A helical binder at this site had to satisfy two kinds of chemistry at once. The target, an FlgD/Vpr Ig-like domain-containing protein from bacteria, presented a loop in which phenylalanine and prolines lay among polar groups, beside strands bearing both aliphatic and charged side chains. All structures and effects on binding were computed, and none was measured.

Target sequence: MKTATTPVDNLRIQEGASAITQTDFTPNTFRLFDNFPNPFNPTTLIRFQVPGTSHVQLKIYNSLGQEVRTLVNRNQAAGTQSVVWDGRNNAGNSVASGIYYYRLQAGNFVQVKKMMLLR

Starting binder, a 94-residue miniprotein: DESLEDFIDKKIDQLDNMLDNGGISEEELDEFADELLELDEDDAEYKKAFRESFSQFREIIDDYKQGNISKEEFKLIKKLFKKFIKRYLKKLLQ

The predicted pose of the binder on its target:
Amino acid sequence: MKTATTPVDNLRIQEGASAITQTDFTPNTFRLFDNFPNPFNPTTLIRFQVPGTSHVQLKIYNSLGQEVRTLVNRNQAAGTQSVVWDGRNNAGNSVASGIYYYRLQAGNFVQVKKMMLLR
Amino acid sequence: DESLEDFIDKKIDQLDNMLDNGGISEEELDEFADELLELDEDDAEYKKAFRESFSQFREIIDDYKQGNISKEEFKLIKKLFKKFIKRYLKKLLQ
């Protein structure tokens, strides 16, 4: 899923009026991005966007809906955040190949996406 | 005699060089992906995962060029992509 945005982030407009001036590309909303890579083995990057300081939970669930891992459970400042999942549960044990879900929750905002661990 | 590790290291170095040059060429990435896909005669899910990872990475490059991805985020993404390609090659060539 790709979101079209206009200004670029934090870069100056390059030489000859072609220099790119970066402005804030953070929308005024929460967003959960597609993980990368997907499928993965065993590490994947999960990115999400926070429009203002918020308490955020990012949790991994298996196909049975059981919690596998809590990756984020803290206050987050505005901006885009990056978190790596290493394919391990909360006990530190590797989990099996299969479909997993990652769920971002902040107040009333909830978004869930699917990912595939392919060992 | 070229070891498996030497071959994989060479391919990762190729990818690294393409990613470190100022203008990342989509044609060079496509040719690299095609070269690696030709090594895999199996049509299993790994070949599909490999194709999907390159498609995903091309979208990330577009987002980076538009300023939607920071330098620090892109550096992490490149590191993870190289690790993924390395694992793919290792599985393919075992």
């Amino acid at each position: 899923m790709k979101t079209a945005t206009t200004p670029v982030d934090n870069l100056r407009i390059q030489e000859g009026a072609s220099a790119i001036t970066q402005t804030d590309f953070t929308p005024n909303t929460f967003r959960l991005f597609d993980n990368f890579p997907n499928p993965f083995n065993p590490t994947t990057l999960i990115r999400f966007q926070v429009p203002g300081t918020s308490h955020v939970q990012l949790k991994i669930y298996n196909s049975l809906g059981q919690e596998v891992r809590t990756l984020v459970n803290r206050n987050q400042a505005a901006g885009t955040q990056s978190v790596v999942w290493d394919g391990r549960n909360n006990a530190g044990n590797s989990v099996a190949s299969g479909i997993y879900y990652y769920r971002l929750q902040a107040g009333n905002f909830v978004q869930v996406k699917k990912m595939m661990l392919l060992r | 005699d070229e070891s498996l590790e030497d071959f994989i290291d060479k391919k990762i170095d190729q990818l690294d060089n393409m990613l470190d040059n100022g203008g990342i060429s989509e044609e060079e990435l496509d040719e690299f992906a095609d070269e690696l896909l030709e090594l895999d005669e199996d049509d299993a899910e790994y070949k599909k995962a490999f194709r999907e990872s390159f498609s995903q990475f091309r979208e990330i490059i577009d987002d980076y060029k538009q300023g939607n991805i920071s330098k620090e985020e892109f550096k992490l993404i490149k590191k993870l992509f190289k690790k993924f390609i390395k694992r793919y090659l290792k599985k393919l060539l075992q």

Each variant was built on the incumbent, the best design so far, and compared with it.

## Variant 1: Glu52Thr and Lys83Leu

The binder's Glu52, in helix 3, grazed target Asn38 and Pro39, while Lys83, in helix 4, had no steady partner. The pair of changes improved predicted binding and was carried forward. Thr52 remained peripheral and Leu83 made no lasting contact, so the contacts neither explained the gain nor singled out either change.

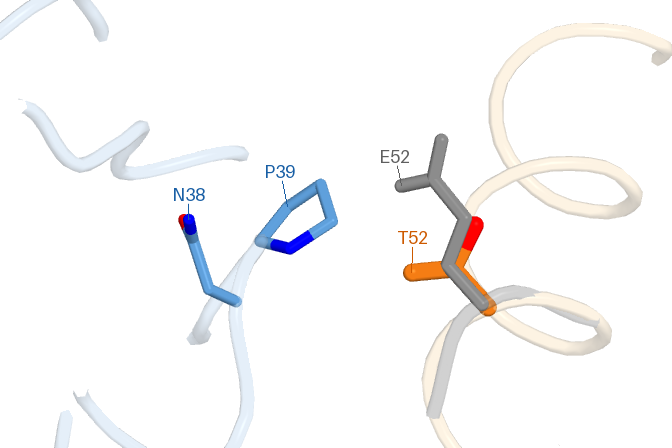
Glu52Thr beside target Asn38 and Pro39, with the old side chain gray, the new one orange and target residues blue. The close-ups each come from a single predicted structure, whose polar contacts are dashed; the text counts only contacts that most of the models share.

## Variant 2: Ile69Met

Ile69, in a binder loop, only brushed target Arg47. With methionine in place, the binder appeared to match the incumbent in the prediction, and the incumbent stood. Met69 was equally marginal. Elsewhere, binder Ser53 and Gln56 gained hydrogen bonds to the target backbone at Pro39 and Asn35, respectively, while Lys91 lost one to Arg119.

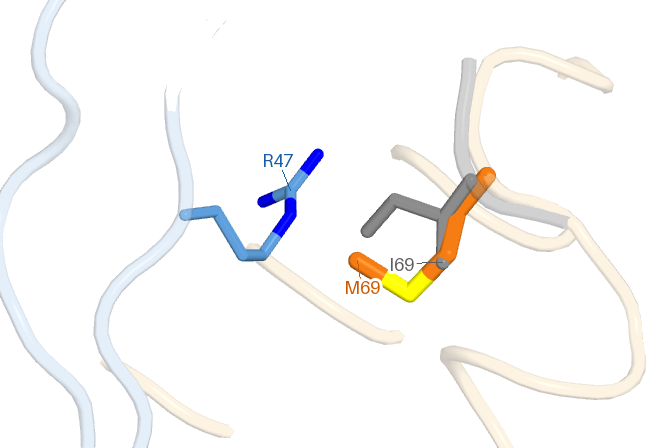
Ile69Met near target Arg47, with the old binder superposed on the new pose.

## Variant 3: Gln56Leu and Leu76Met

Gln56, in helix 3, lay against target Phe36 and hydrogen-bonded to the Asn38 backbone; Leu76, in helix 4, covered target Leu45 and Val84. The modelled interface after both changes was plausibly far less stable, and they were dropped. Both new residues kept the packing, but leucine could not form the hydrogen bond. The binder shifted, and its Glu45 and Tyr46 left target Leu118. Losing the amide was a likely cause, though not an isolated one.

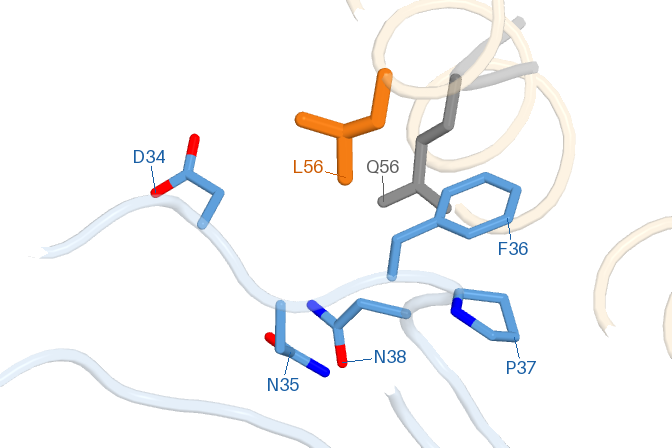
Gln56Leu against the target loop from Asp34 to Asn38.

## Variant 4: Thr52Ala and Ile77Val

Thr52 skirted target Asn38 and Pro39, and Ile77, in helix 4, contacted target Phe36 and Leu45. Shortening both had no clear effect on predicted binding and was not adopted. Ala52 stayed marginal, and Val77 reached only Phe36, suggesting that the contact with Leu45 was dispensable.

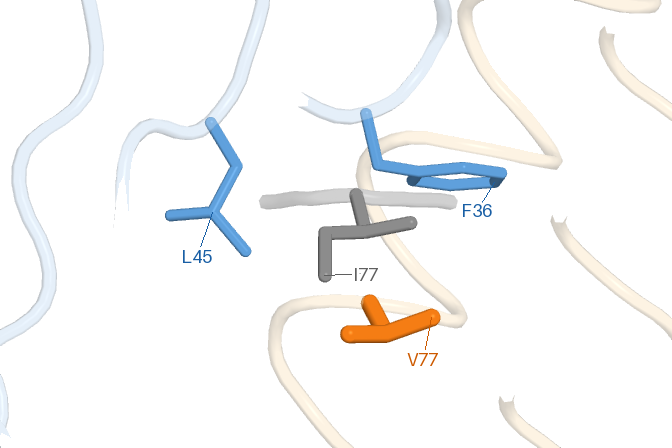
Ile77Val beside target Phe36 and Leu45.

## Variant 5: Leu80Gly

The binder's Leu80, in helix 4, rested on target Thr43 and Leu45. With glycine there, the binder was predicted to fall far below the incumbent, which was retained. No reliable pose emerged. Glycine probably both emptied a hydrophobic space and weakened the helix.

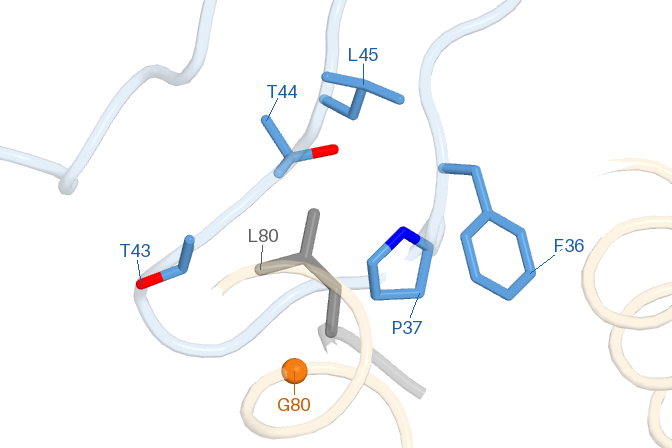
Leu80Gly with target Phe36, Pro37, Thr43, Thr44 and Leu45.

## Variant 6: Glu45Leu

The binder's Glu45, in helix 3, leaned on target Leu118. After the change to leucine, the computed interface was plausibly as stable as before, and the incumbent remained. Leucine made the same contact, which the methylenes of glutamate had perhaps already served adequately.

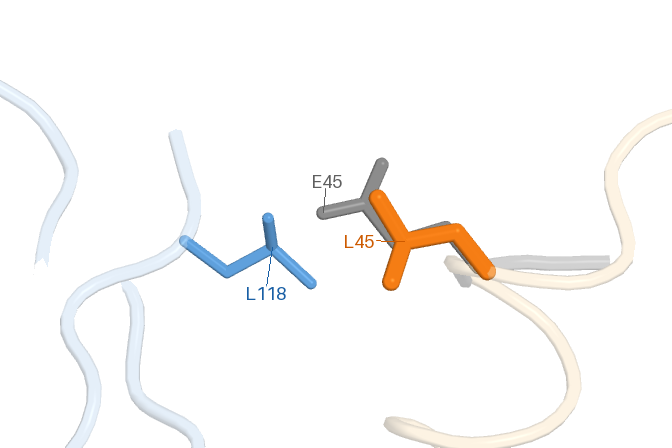
Glu45Leu next to target Leu118.

## Variant 7: Arg87Ile

Arg87, in helix 4, lay along target Asn41 and Pro42 and hydrogen-bonded to the Asn41 backbone. Isoleucine left predicted binding about the same and was not kept. In a shifted pose, it retained only the packing against Asn41, implying that the arginine's hydrogen bond was not essential.

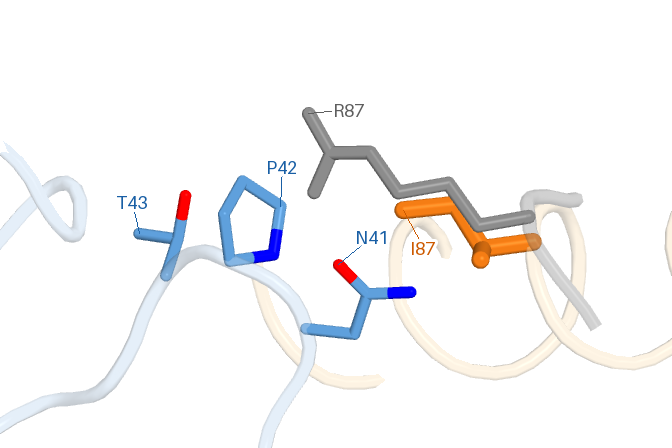
Arg87Ile near target Asn41, Pro42 and Thr43.

## Variant 8: Ile60Leu

Ile60, in helix 3, abutted target Phe36. With leucine in place, the binder was predicted to outbind the incumbent, and so succeeded it. Leu60 still met Phe36, in a shifted pose. The Ser53 and Gln56 hydrogen bonds of variant 2 reappeared, but they had also formed in variants 4, 6 and 7 without a gain. Likelier reasons were a better fit to the ring or leucine's greater helix propensity.

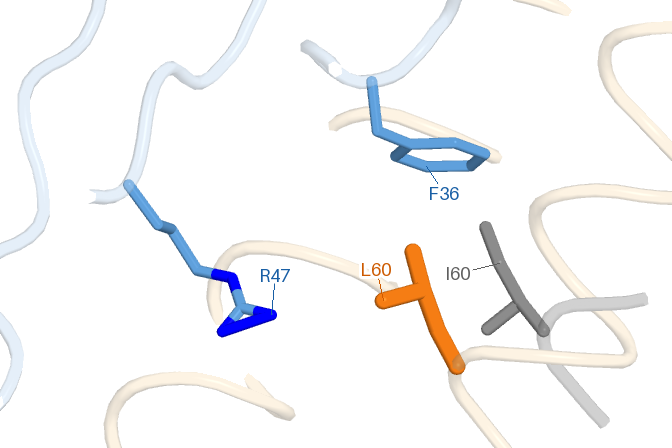
Ile60Leu with target Phe36 and Arg47.

## Variant 9: Phe57Ile

The binder's Phe57, in helix 3, also contacted target Phe36. The modelled interface after the change to isoleucine was plausibly less stable, so phenylalanine stayed. Ile57 still touched Phe36, but the binder moved, losing the contacts of Thr52 and Ser53 with target Pro39 and of Gln56 with Asn35. The larger aromatic side chain may have held helix 3 in register with the loop.

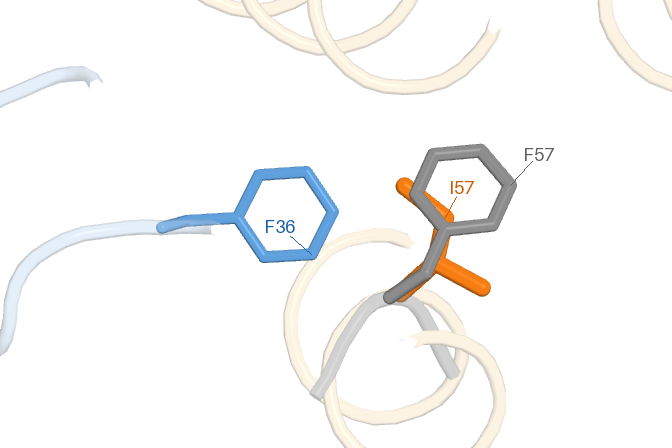
Phe57Ile against target Phe36, with the old binder superposed on the new pose.

## Variant 10: Glu45Asn and Gln56Phe

Glu45 touched target Leu118, while Gln56 packed against target Phe36 and Asn38 and hydrogen-bonded to the backbone at Asn35 and Asn38. The two changes greatly weakened predicted binding and were discarded. Asn45 found no steady partner, and Phe56 met target Asp34 and Phe36 without either hydrogen bond, in a displaced pose. As in variant 3, a nonpolar residue had probably left the loop backbone unsatisfied, although Asn45 may have contributed.

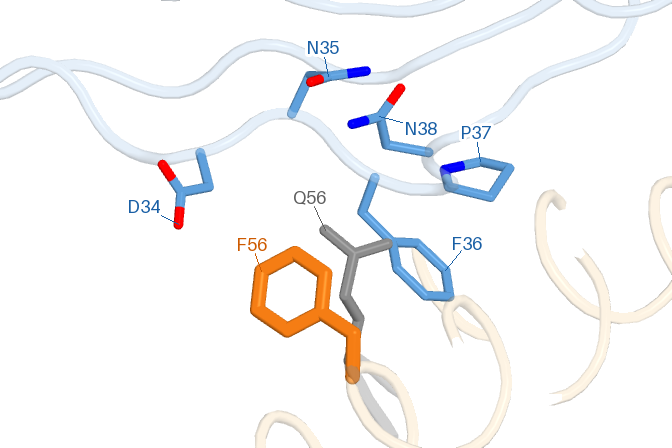
Gln56Phe against the target loop from Asp34 to Asn38.

## Variant 11: Leu80Val

The binder's Leu80 still sat on target Thr43 and Leu45. With valine there, the binder appeared to outbind the incumbent in the prediction, and the change was carried forward. Val80 kept Leu45 and exchanged Thr43 for Phe36, while binder Ile69 settled against target Arg47. Taken with the glycine result, this suggested that the position needed a hydrophobic side chain, but that a compact one seated better.

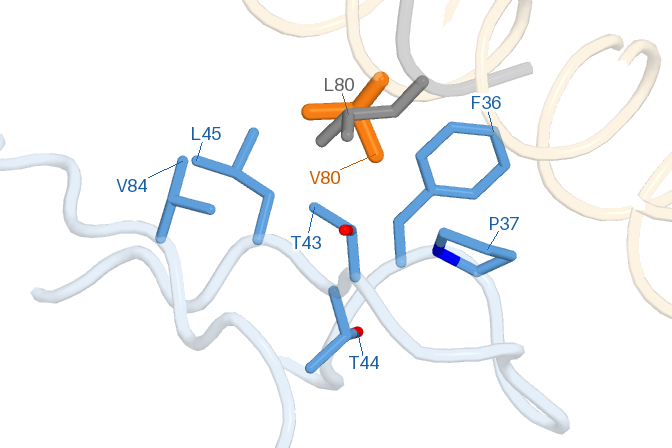
Leu80Val among target Phe36, Pro37, Thr43, Leu45 and Val84.

## Variant 12: Glu73Ile

Glu73, in helix 4, formed a salt bridge with target Arg47 and touched target Thr80. After the change to isoleucine, the computed interface was plausibly just as stable, and the incumbent stood. Ile73 packed against both residues, so nonpolar contact may have compensated for the ion pair.

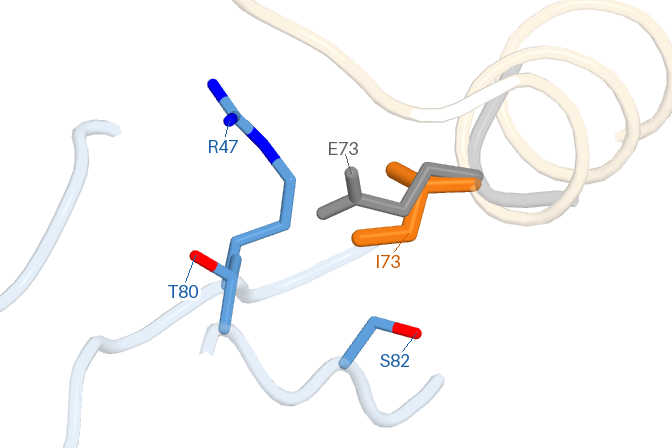
Glu73Ile near target Arg47, Thr80 and Ser82, with the old binder superposed on the new pose.

## Variant 13: Asp63Glu

Asp63, in helix 3, had no persistent contact with the target. Glutamate made no appreciable difference to predicted binding and was not retained. It preserved the charge and likewise found no steady partner.

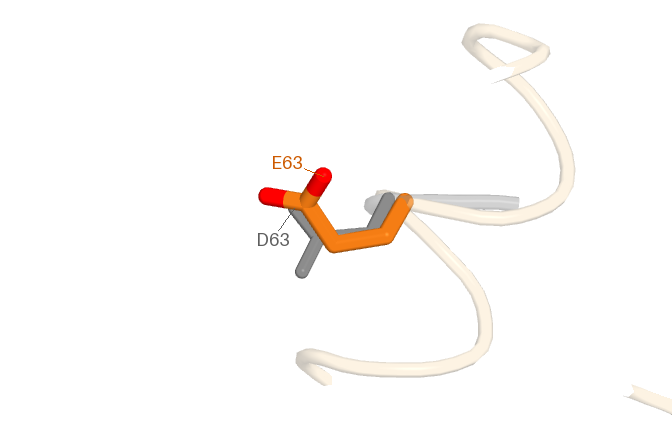
Asp63Glu, with no target residue close enough to be drawn.

## Variant 14: Ser3Ala

Ser3 lay in a loop at the binder's amino terminus, off the interface. With alanine in place, the binder was predicted to match the incumbent, which was kept. Ala3 was also out of contact, which probably accounted for the result.

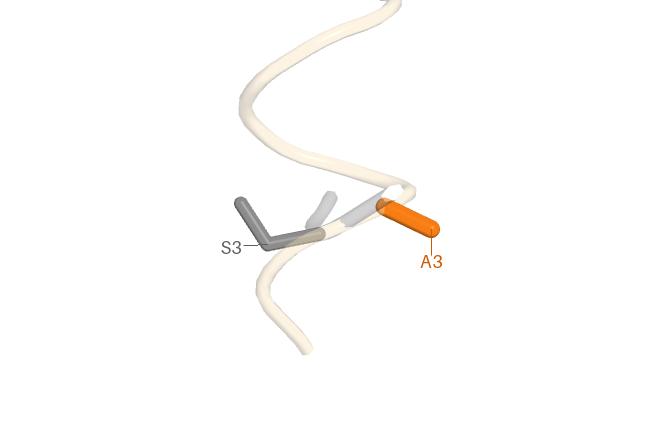
Ser3Ala, with no target residue near enough to be shown.

## Variant 15: Ala49Ile and Leu76Asn

Ala49, in helix 3, touched target Pro39, and Leu76 covered target Leu45 and Val84. The modelled interface after both changes was plausibly as stable as before, and neither was adopted. Ile49 contacted target Leu118 instead, while binder Glu45 and Tyr46 lost that partner and Tyr46 lost its hydrogen bond to the target's Arg119 backbone. Asn76 kept Leu45 and hydrogen-bonded to target Ser82. Gains and losses may have cancelled.

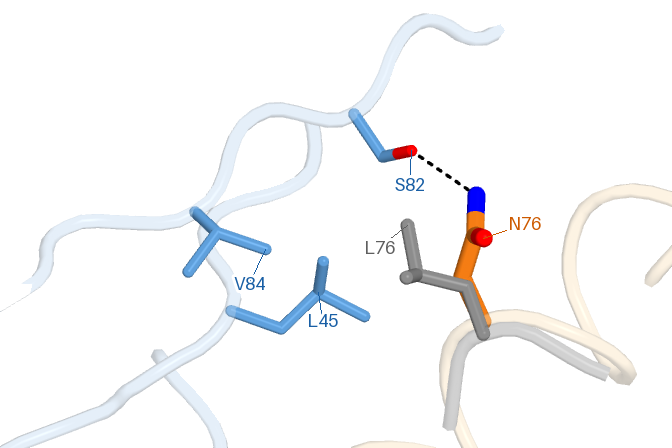
Leu76Asn beside target Leu45, Ser82 and Val84.

## Variant 16: Gln56Glu and Leu60Ala

Gln56 hydrogen-bonded to the target backbone at Asn35 and Asn38, and both it and Leu60 pressed on target Phe36. Changing the two sharply weakened predicted binding, and the incumbent remained. Glu56 kept Phe36 and the bond to Asn38 but not that to Asn35, while Ala60 lost steady contact. Exchanging a hydrogen-bond donor for a charge and uncovering part of Phe36 could each have been costly; the variant did not separate them.

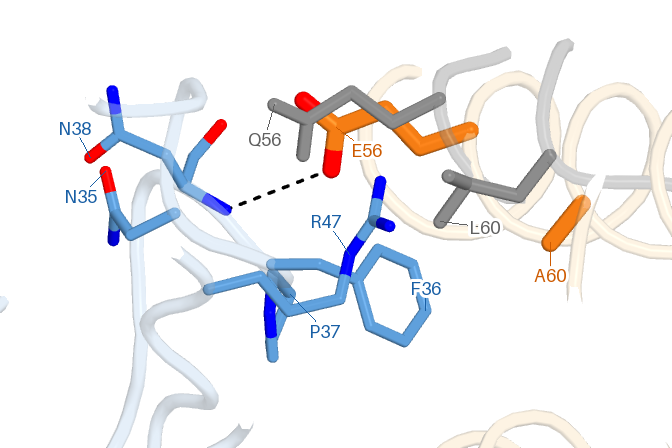
Gln56Glu and Leu60Ala with the target's Asn35 to Asn38 segment and Arg47.

## What the predictions favored

The best design was variant 11, carrying Glu52Thr, Ile60Leu, Leu80Val and Lys83Leu. It was predicted to bind far better than the starting design, with a confidently modelled interface.

Final binder: DESLEDFIDKKIDQLDNMLDNGGISEEELDEFADELLELDEDDAEYKKAFRTSFSQFRELIDDYKQGNISKEEFKLIKKVFKLFIKRYLKKLLQ

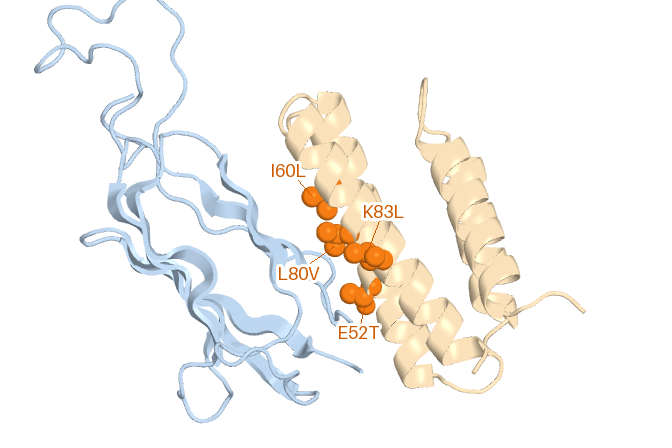
The final complex, with the target pale blue, the binder pale orange and side chains that differ from the start as orange spheres.

The predictions favored a close-fitting hydrophobic enclosure of target Phe36, formed by binder Phe57, Leu60, Ile77, Val80 and Phe81. Shape mattered there: phenylalanine was preferred to isoleucine at 57, leucine to isoleucine at 60, and valine to leucine at 80. Beside this cluster, they favored glutamine at 56, whose amide engaged the target's loop backbone. Every variant replacing it was predicted to bind far worse, although each carried a second change.

The rim, where binder Tyr46 met target Leu118 and Arg119 and Leu76 covered target Leu45 and Val84, appeared more forgiving, and added hydrophobicity at binder positions 45, 73 and 87 brought no predicted gain. The changes to avoid, by these predictions, were removing the side chain at 80, giving up the ring at 57 and, probably, losing the amide at 56 or truncating Leu60.